The surface covered by the binder is part helix, part strand and part loop. It is studded with arginines, whose positive charge invites acidic partners, and between them lie nonpolar patches of phenylalanine, alanine, proline and valine that invite greasy or aromatic ones. It belongs to an HTH hxlR-type domain-containing protein from Actinomycetes, a member of a family of DNA-binding transcription regulators. The binder is an 85-residue minibinder that meets this surface chiefly with its first two helices. Every structure here, and every verdict on binding, is computed rather than measured.

Target sequence: MGLVRDVLARVGDKWTVLVITTLGDGPLRFTALHERIAGVSQRMLSQTLRSLTRDGLITRTAYAEVPPRVEYELTPLGRSLSDTVTHVVRWVQAHQIEIVHNREVFDGAGSAAP

Starting binder sequence: GLEEELERLFDILRELYKQYMRITGGRDPEIAYDLMVGYDYVFFIETIFDYEPNPDPDYIRRLLRELRRWIASIRRKLRRARARN

Co-folded model of the target and the binder:
């Protein structure tokens, strides 16, 4: 029960969703993730990556090259979550015009009602 | 200790990134490369702290020295970019 609530809160976290979806095409360095995820601060991205690594949704791989290279990549668990999130996103995209319209109708009725 | 020094250097890199964006608008590939290297050093050293039960302090000191050299390179390049503005 608590784990389900924690995972649902994580799926609702904007930066978690963006990191997981951005890694969909393969491993990336921190700076590439930061560049691709508009508006995320470096502190927030670092915190998000650490949290996702702790949960086993991504892996951090460190290569002892000169200079060193560090990449982040979805685990199989992370890819499973990414697929689930993709289904939710597609549902929103398919229905967004209707949702926006319904909001406009409600907001017009709500502002006229006491 | 060595973890505190890493955190201090990471704070410096974040500040240099802010200066990079302010001064160049993110449009200087030489500074961008140096920042990427600096972040890779930070996360490489962090990985050692996270996964090595008995990390070699002399190796970490060498990595921190290299990170400081890259930070110095970023500072020099930012000074040149600021002078052009």

In the starting model, binder helix 1 lies near target Gln42 and Arg43. Binder helix 2 reaches both the nonpolar patches and target arginines 29, 50 and 60. This start is the first baseline. Each design below is made from the current baseline and compared with it, and a design that does better replaces it.

## Design 1: position 44

Phenylalanine 44, in binder helix 2, takes a swap: phenylalanine 44 to tyrosine. Does an added hydroxyl matter here?

Result: The predicted effect is neutral, and the baseline stays. Phe44 packs against target Ala62, Tyr63, Ala64 and Pro68, and Tyr44 packs against the same four. Both side chains are large and aromatic, which probably explains why so little changes.

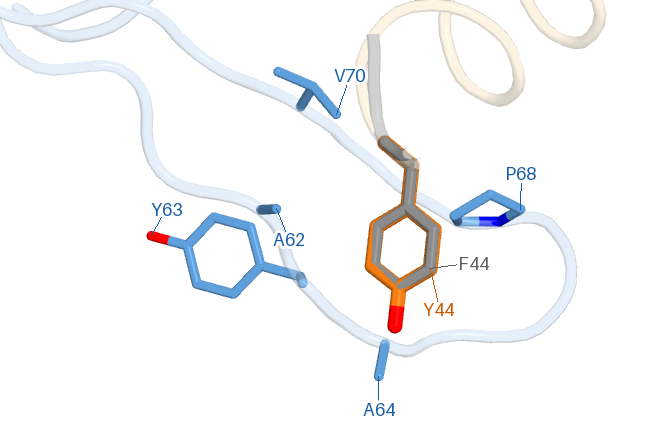
Close-up of phenylalanine 44 to tyrosine, with the old side chain gray, the new one orange and target residues Ala62, Tyr63, Ala64, Pro68 and Val70 blue. These views use one predicted model apiece and draw its polar contacts as dashes; some don't hold up in repeat predictions, and the text doesn't count them.

## Design 2: position 43

Next door in helix 2, the swap is phenylalanine 43 to tyrosine. Is the hydroxyl as easy to accommodate here?

Result: This design is a poorer predicted binder, so the baseline stays. Both side chains pack on target Phe30 and Val70. Elsewhere, the binder's Tyr17 gains a hydrogen bond to target His34 and the Arg14 backbone gains one to target Gln42, while the binder's Tyr39 loses its packing on Gln42. A likely reason for the loss is that a polar hydroxyl suits these nonpolar neighbors poorly.

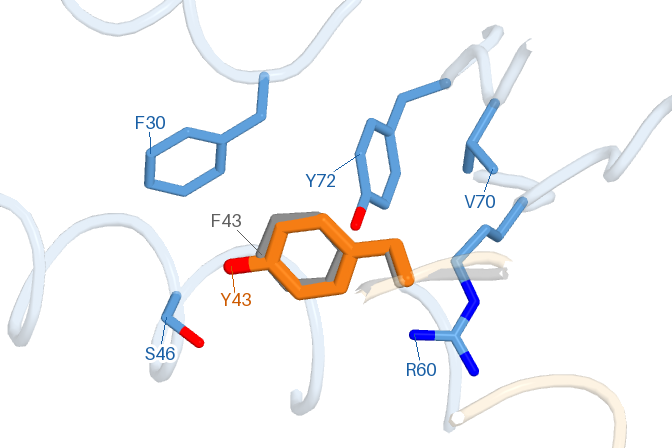
Close-up of phenylalanine 43 to tyrosine, with target residues Phe30, Ser46, Arg60, Val70 and Tyr72.

## Design 3: position 43 again

The same helix 2 position now takes a flexible, nonpolar side chain: phenylalanine 43 to methionine. What does giving up the ring do?

Result: Predicted binding is stronger, and this design becomes the new baseline. Met43 still packs on target Phe30 and Val70, so the local contacts alone don't explain the gain. Elsewhere, the binder's Glu7 gains a salt bridge with target Arg43, Phe10 packs on Ser46 and Phe44 adds Val70. In exchange, the binder's Asp40 loses its packing on Pro68 and its hydrogen bond to the Val70 backbone. The new pairing of opposite charges at Arg43 may contribute.

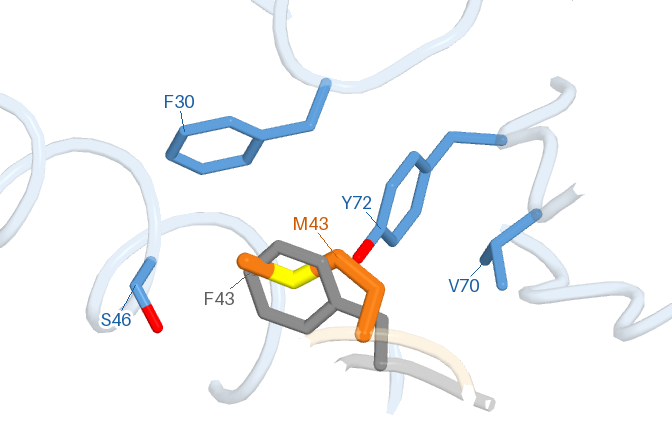
Close-up of phenylalanine 43 to methionine, with target residues Phe30, Ser46, Val70 and Tyr72.

## Design 4: positions 36, 40 and 41

Three swaps arrive together in helix 2: methionine 36 to histidine, aspartate 40 to methionine, and tyrosine 41 to phenylalanine. Can this stretch be remade at once?

Result: No; the design is a far poorer predicted binder, and the baseline stays. In the baseline, Met36 packs on target Arg29, Asp40 forms a salt bridge with Arg29 and packs on Arg69, and Tyr41 packs on Pro67 and Pro68. The model can't place the new complex with confidence, so its contacts can't be read. Losing the negative charge opposite Arg29 may hurt, but the three swaps can't be separated here.

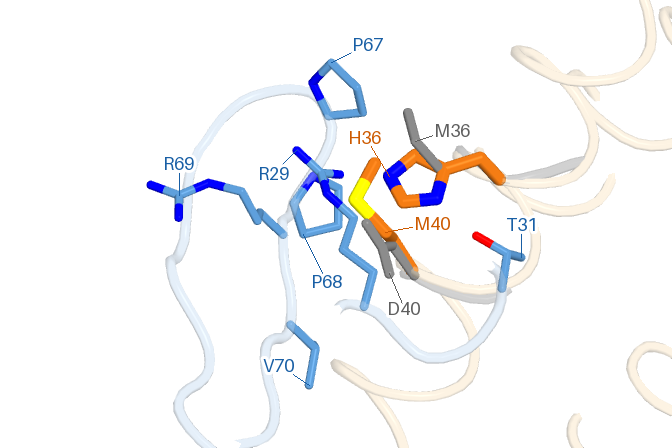
Close-up of aspartate 40 to methionine and methionine 36 to histidine, laid onto the earlier design's pose, with target residues Arg29, Thr31, Pro67, Pro68, Arg69 and Val70.

## Design 5: position 14

In helix 1, the swap is arginine 14 to glutamine. What happens when a positive charge becomes a neutral polar group?

Result: The predicted effect is positive, and this design becomes the new baseline. Arg14 packs on target Gln42 but sits close to target Arg43, which carries the same charge. Gln14 keeps the packing on Gln42 without that clash of charges, and relief from repulsion is the likely reason for the gain.

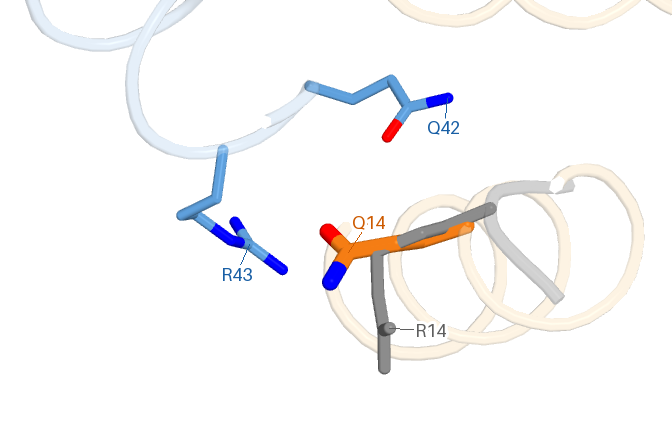
Close-up of arginine 14 to glutamine, with target residues Gln42 and Arg43.

## Design 6: positions 32, 36 and 83

This design combines alanine 32 to glycine and methionine 36 to glutamine, both in helix 2, with alanine 83 to proline in helix 3. Does the trio shift anything?

Result: Hardly; predicted binding is about level, and the baseline stays. Met36 packs on target Arg29 and Thr31, while Gln36 keeps only Arg29. Positions 32 and 83 have no steady target contact before or after. New hydrogen bonds appear from the Phe10 backbone to target Gln42 and from Asp40 to the target's Val70 backbone. These may offset the lost packing, though the trio hides each swap's share.

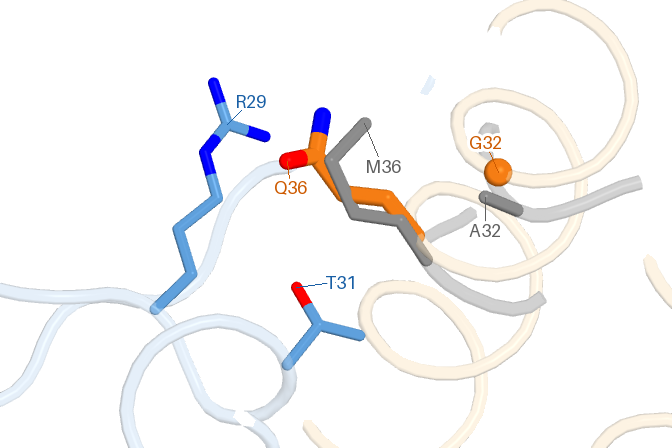
Close-up of methionine 36 to glutamine and alanine 32 to glycine, with target residues Arg29 and Thr31.

## Design 7: positions 11, 17 and 44

Two swaps fall in helix 1, aspartate 11 to glutamate and tyrosine 17 to phenylalanine, and one in helix 2, phenylalanine 44 to valine. How does the baseline compare?

Result: The baseline is much the better predicted binder, and it stays. Asp11 has a salt bridge with target Arg43 that Glu11 lacks, even though the charge is the same. Phe17 keeps His34 and adds Gln42. Phe44 packs on target Ala62, Tyr63, Ala64, Pro68 and Val70, but Val44 keeps only Pro68. The smaller side chain probably leaves that patch underfilled, though the lost salt bridge may matter too.

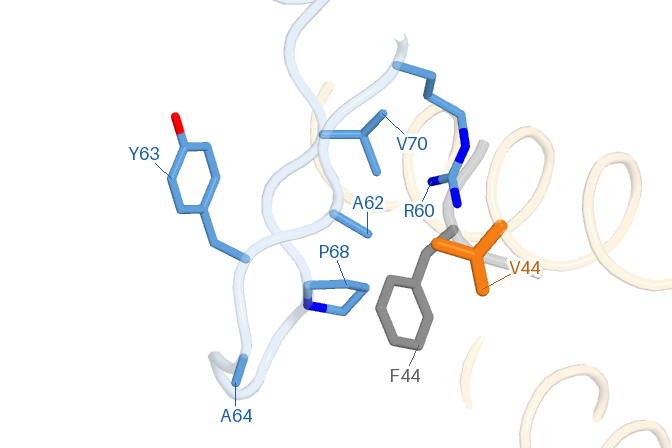
Close-up of phenylalanine 44 to valine, with target residues Arg60, Ala62, Tyr63, Ala64, Pro68 and Val70.

## Design 8: positions 39, 51 and 64

Tyrosine 39 to tryptophan and tyrosine 51 to glutamate fall in helix 2, and leucine 64 to phenylalanine in helix 3. What does this mix of aromatic and acidic swaps do?

Result: Predicted binding is stronger, and the design becomes the new baseline. Trp39 still packs on target Phe30, Thr31 and Gln42, but loses Tyr39's hydrogen bond to Gln42. Tyr51 only grazes target Thr53 and Arg60, whereas Glu51 forms a salt bridge with Arg60. Position 64 has no steady target contact either way. The new opposite-charge pair is a plausible contributor, but no swap is tested alone.

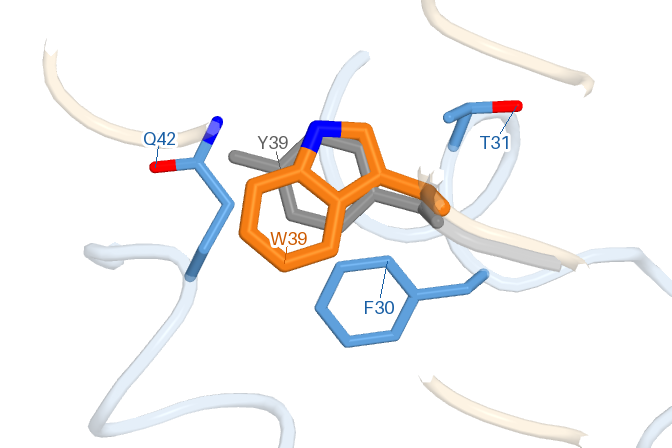
Close-up of tyrosine 39 to tryptophan, with target residues Phe30, Thr31 and Gln42.

## Design 9: positions 7, 11 and 59

Here glutamate 7 to histidine and aspartate 11 to serine strip two acids from helix 1, and tyrosine 59 to phenylalanine changes helix 3. Are the acids essential?

Result: Not by this test: the two designs are closely matched in predicted binding, and the baseline stays. Glu7 and Asp11 each form a salt bridge with target Arg43. His7 merely brushes that arginine, but Ser11 makes a hydrogen bond to it, as Gln14 now does. These polar contacts may make up for the lost charge pairs. At position 59, a marginal touch on target Ala64 disappears.

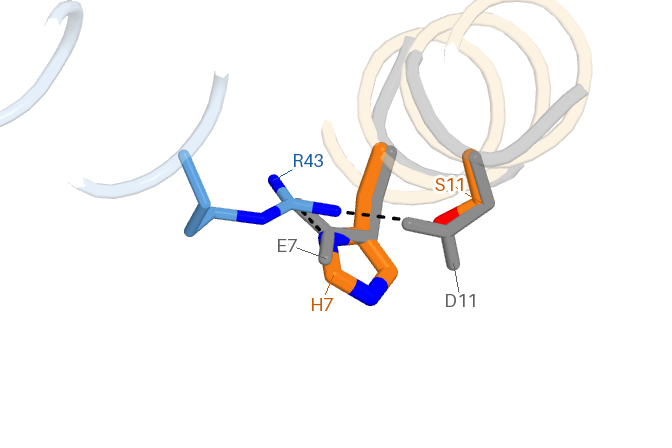
Close-up of aspartate 11 to serine and glutamate 7 to histidine, with target residue Arg43.

## Design 10: positions 7, 11 and 40

Glutamate 7 to lysine and aspartate 11 to glycine change helix 1, while aspartate 40 to asparagine changes helix 2. What follows when three acids go?

Result: Predicted binding is far weaker, and the baseline stays. Lys7 and Gly11 have no steady target contact, so both salt bridges with target Arg43 vanish. Asn40 keeps the hydrogen bond to the target's Val70 backbone but loses the salt bridge with Arg29. Trp39 gains a hydrogen bond to target Gln42, which evidently doesn't compensate. Loss of negative charge facing arginines is the likely theme, with the shares unresolved.

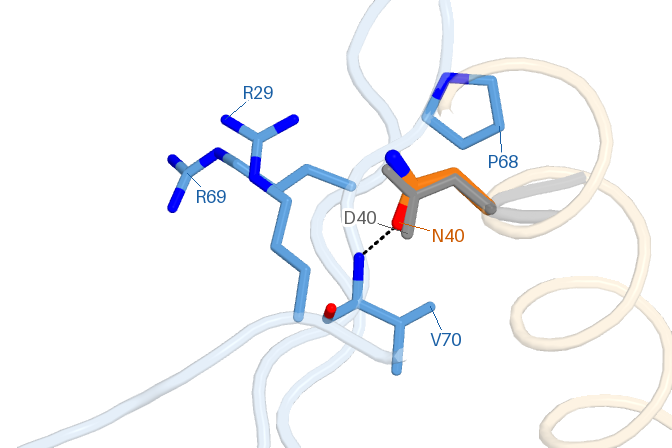
Close-up of aspartate 40 to asparagine, with target residues Arg29, Pro68, Arg69 and Val70.

## Design 11: position 14 again

Helix 1 takes a single swap, glutamine 14 to glutamate. Does a negative charge improve on a neutral side chain?

Result: There is no clear predicted gain or loss, and the baseline stays. Both side chains pack on target Gln42, and Glu14 adds a hydrogen bond to the Arg43 backbone. The contacts don't show why this addition brings no benefit.

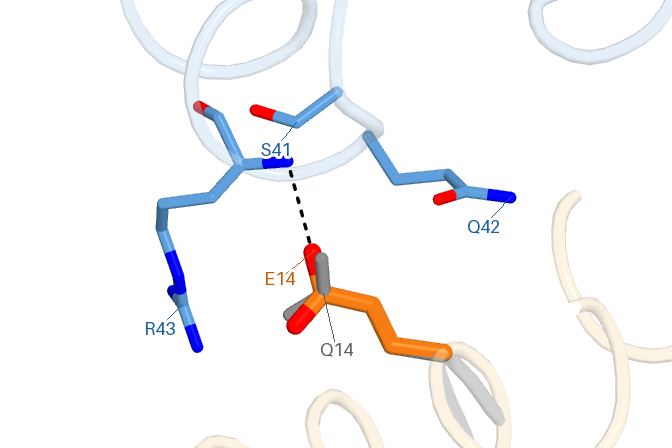
Close-up of glutamine 14 to glutamate, with target residues Ser41, Gln42 and Arg43.

## Design 12: positions 41, 46 and 51

Helix 2 takes three swaps: tyrosine 41 to arginine, glutamate 46 to glutamine, and glutamate 51 to tryptophan. How does it cope?

Result: The predicted effect is strongly negative, and the baseline stays. Tyr41 packs on target Pro67 and Pro68, Glu46 reaches Ser46, Arg50 and Arg60, and Glu51 has a salt bridge with Arg60. The new complex has no reliable modelled placement. Adding a positive charge and removing two negative ones probably suits this arginine-rich surface badly, but the blame can't be divided.

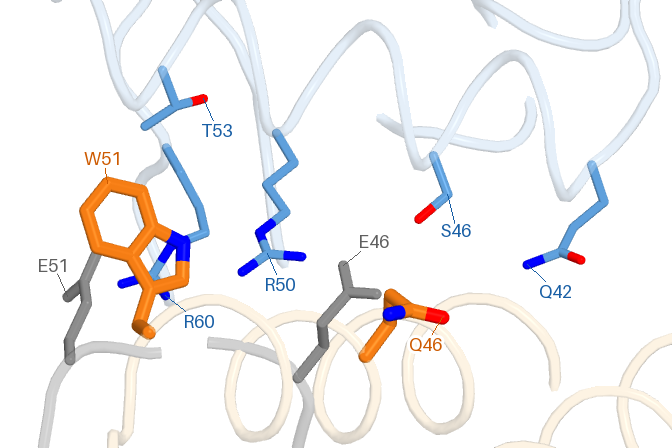
Close-up of glutamate 46 to glutamine and glutamate 51 to tryptophan, with target residues Gln42, Ser46, Arg50, Thr53 and Arg60.

## Design 13: position 44 with a charge

The swap is phenylalanine 44 to arginine, alone in helix 2. Can a long, charged side chain stand in for the ring?

Result: It can't, according to the model; this is a far poorer predicted binder, and the baseline stays. Phe44 packs on target Ala62, Tyr63, Ala64, Pro68 and Val70. With Arg44, the model finds no trustworthy placement. A positive charge is probably a poor match for this largely nonpolar patch.

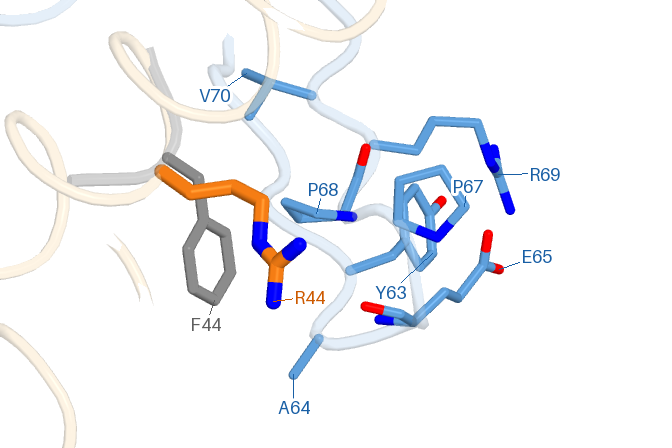
Close-up of phenylalanine 44 to arginine, laid onto the earlier design's pose, with target residues Tyr63, Ala64, Glu65, Pro67, Pro68, Arg69 and Val70.

## Design 14: positions 14, 39 and 43

Glutamine 14 to glutamate returns in helix 1, joined in helix 2 by tryptophan 39 to methionine and methionine 43 to phenylalanine. Does the combination move the prediction?

Result: Not noticeably, and the baseline stays. Glu14 again adds a hydrogen bond to the target's Arg43 backbone. Met39 keeps target Phe30 and Thr31 but drops Gln42, while Phe43 keeps Phe30 and Val70 and adds Ser46. Small gains and losses may cancel, since positions 39 and 43 both stay nonpolar.

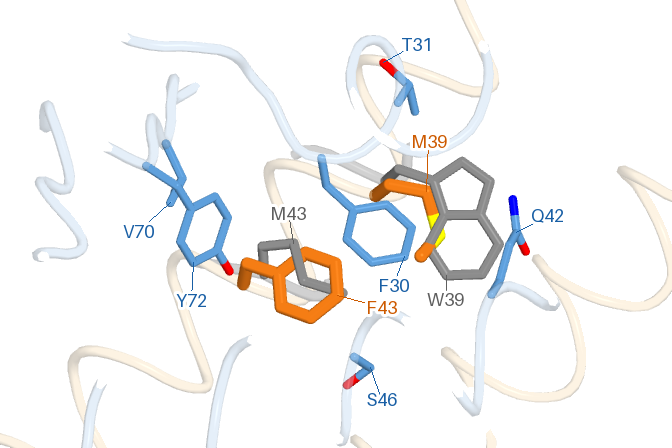
Close-up of methionine 43 to phenylalanine and tryptophan 39 to methionine, with target residues Phe30, Thr31, Gln42, Ser46, Val70 and Tyr72.

## Design 15: positions 7, 44 and 50

Glutamate 7 to aspartate sits in helix 1; phenylalanine 44 to tryptophan and aspartate 50 to isoleucine sit in helix 2. Is this a better set?

Result: It is a poorer predicted binder, and the baseline stays. Asp7 keeps the salt bridge with target Arg43, and Trp44 keeps all five of Phe44's packing partners. Asp50, however, has salt bridges with target Arg50 and Arg60, which Ile50 only skims. Glu51 also loses its salt bridge with Arg60. The missing charge at position 50 is the likeliest cause, though not an isolated one.

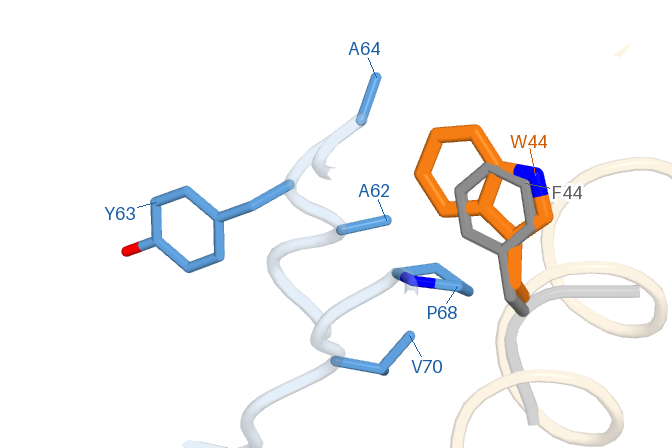
Close-up of phenylalanine 44 to tryptophan, with target residues Ala62, Tyr63, Ala64, Pro68 and Val70.

## Design 16: position 36

One nonpolar side chain replaces another in helix 2: methionine 36 to leucine. Does the exact shape count?

Result: Apparently not much, as predicted binding holds steady and the baseline stays. Met36 packs on target Arg29 and Thr31; Leu36 keeps Arg29 only. The contact with Thr31 probably contributes little.

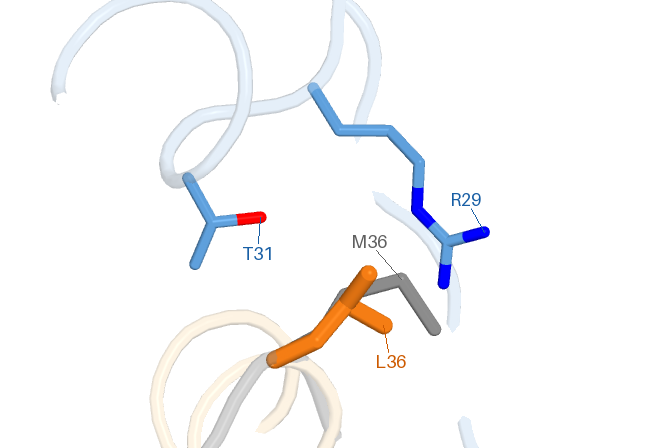
Close-up of methionine 36 to leucine, with target residues Arg29 and Thr31.

## Design 17: position 46

Glutamate 46 to glutamine, in helix 2, now comes alone. What does removing this one charge cost?

Result: Little or nothing in the prediction, and the baseline stays. Glu46 has a hydrogen bond to target Ser46, packing on Arg50 and a salt bridge with Arg60; Gln46 keeps only the packing. Neighboring acids at positions 50 and 51 may cover for it. This also suggests that the collapse of Design 12 needs more than its swap at position 46.

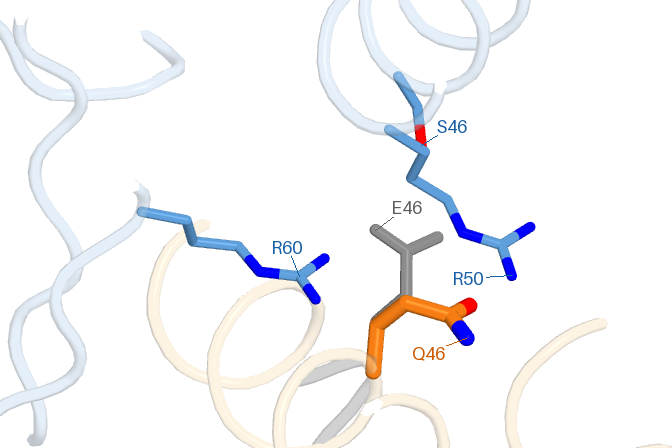
Close-up of glutamate 46 to glutamine, with target residues Ser46, Arg50 and Arg60.

## Design 18: position 40

Aspartate 40 to methionine, in helix 2, is tested by itself. Is the acid needed?

Result: It appears so: predicted binding is far weaker, and the baseline stays. Asp40 forms a salt bridge with target Arg29, packs on Arg69 and makes a hydrogen bond to the Val70 backbone. Met40 leaves the model without a dependable placement. An uncharged, nonpolar side chain can't replace that salt bridge, so this swap alone is enough to cause a collapse like that of Design 4.

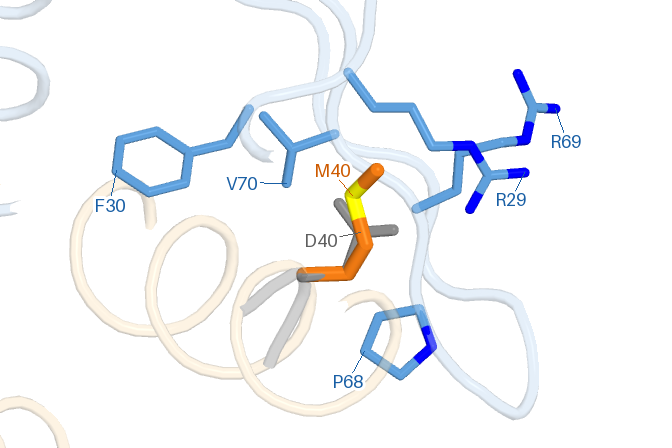
Close-up of aspartate 40 to methionine, laid onto the earlier design's pose, with target residues Arg29, Phe30, Pro68, Arg69 and Val70.

## Design 19: position 11

In helix 1, the swap is aspartate 11 to asparagine. Does a neutral polar group suffice?

Result: It seems to, with predicted binding essentially unchanged and the baseline staying. Asp11's salt bridge with target Arg43 becomes a hydrogen bond from Asn11. Keeping a polar contact, with Glu7 still nearby, may be enough.

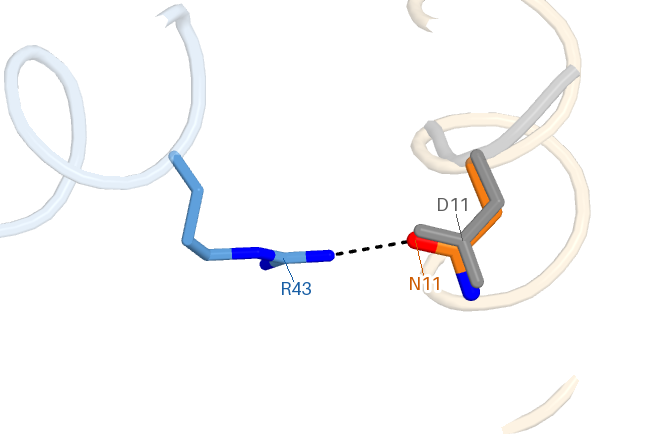
Close-up of aspartate 11 to asparagine, with target residue Arg43.

## What this target wants from a binder

The overall best is Design 8, a far better predicted binder than the start, with a confidently modelled interface. It carries arginine 14 to glutamine, tyrosine 39 to tryptophan, phenylalanine 43 to methionine, tyrosine 51 to glutamate and leucine 64 to phenylalanine.

Final binder sequence: GLEEELERLFDILQELYKQYMRITGGRDPEIAYDLMVGWDYVMFIETIFDEEPNPDPDYIRRLFRELRRWIASIRRKLRRARARN

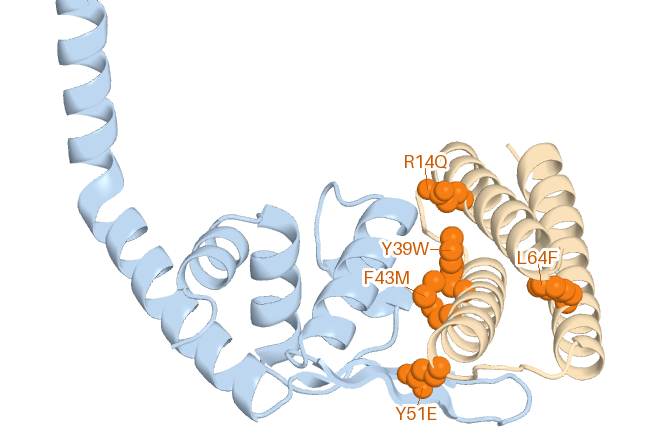
The whole final complex, with the target pale blue, the binder pale orange and the side chains that differ from the start shown as orange spheres.

The predictions favor a binder whose second helix carries most of the interface. Position 40 wants aspartate, facing target Arg29: methionine alone is ruinous there, and asparagine appears only in a losing trio. Position 44 wants a large aromatic ring against the patch from Ala62 to Val70. Phenylalanine and tyrosine serve equally, arginine fails alone, and valine and tryptophan appear only in losing combinations.

Position 43 favors a nonpolar side chain beside target Phe30 and Val70. Methionine beats phenylalanine in the direct test, and tyrosine does worse. Position 39 holds a large nonpolar contact, but tryptophan's own contribution is never isolated. Tyrosine 41, on the target's prolines, is best kept for now, since both of its replacements come in failing groups.

Acids near target Arg50 and Arg60 look useful at positions 50 and 51, though neither is tested alone, while position 46 tolerates glutamine. In helix 1, position 14 should avoid a positive charge near target Arg43; glutamine and glutamate both do. Positions 7 and 11 tolerate some neutral polar replacements, but losing both contacts with Arg43 accompanies a large predicted loss when position 40 changes too. Position 36 is forgiving of leucine and probably of glutamine. Above all, the predictions advise against placing positive charge among the arginines or in the nonpolar patch, and against giving up the acid at position 40.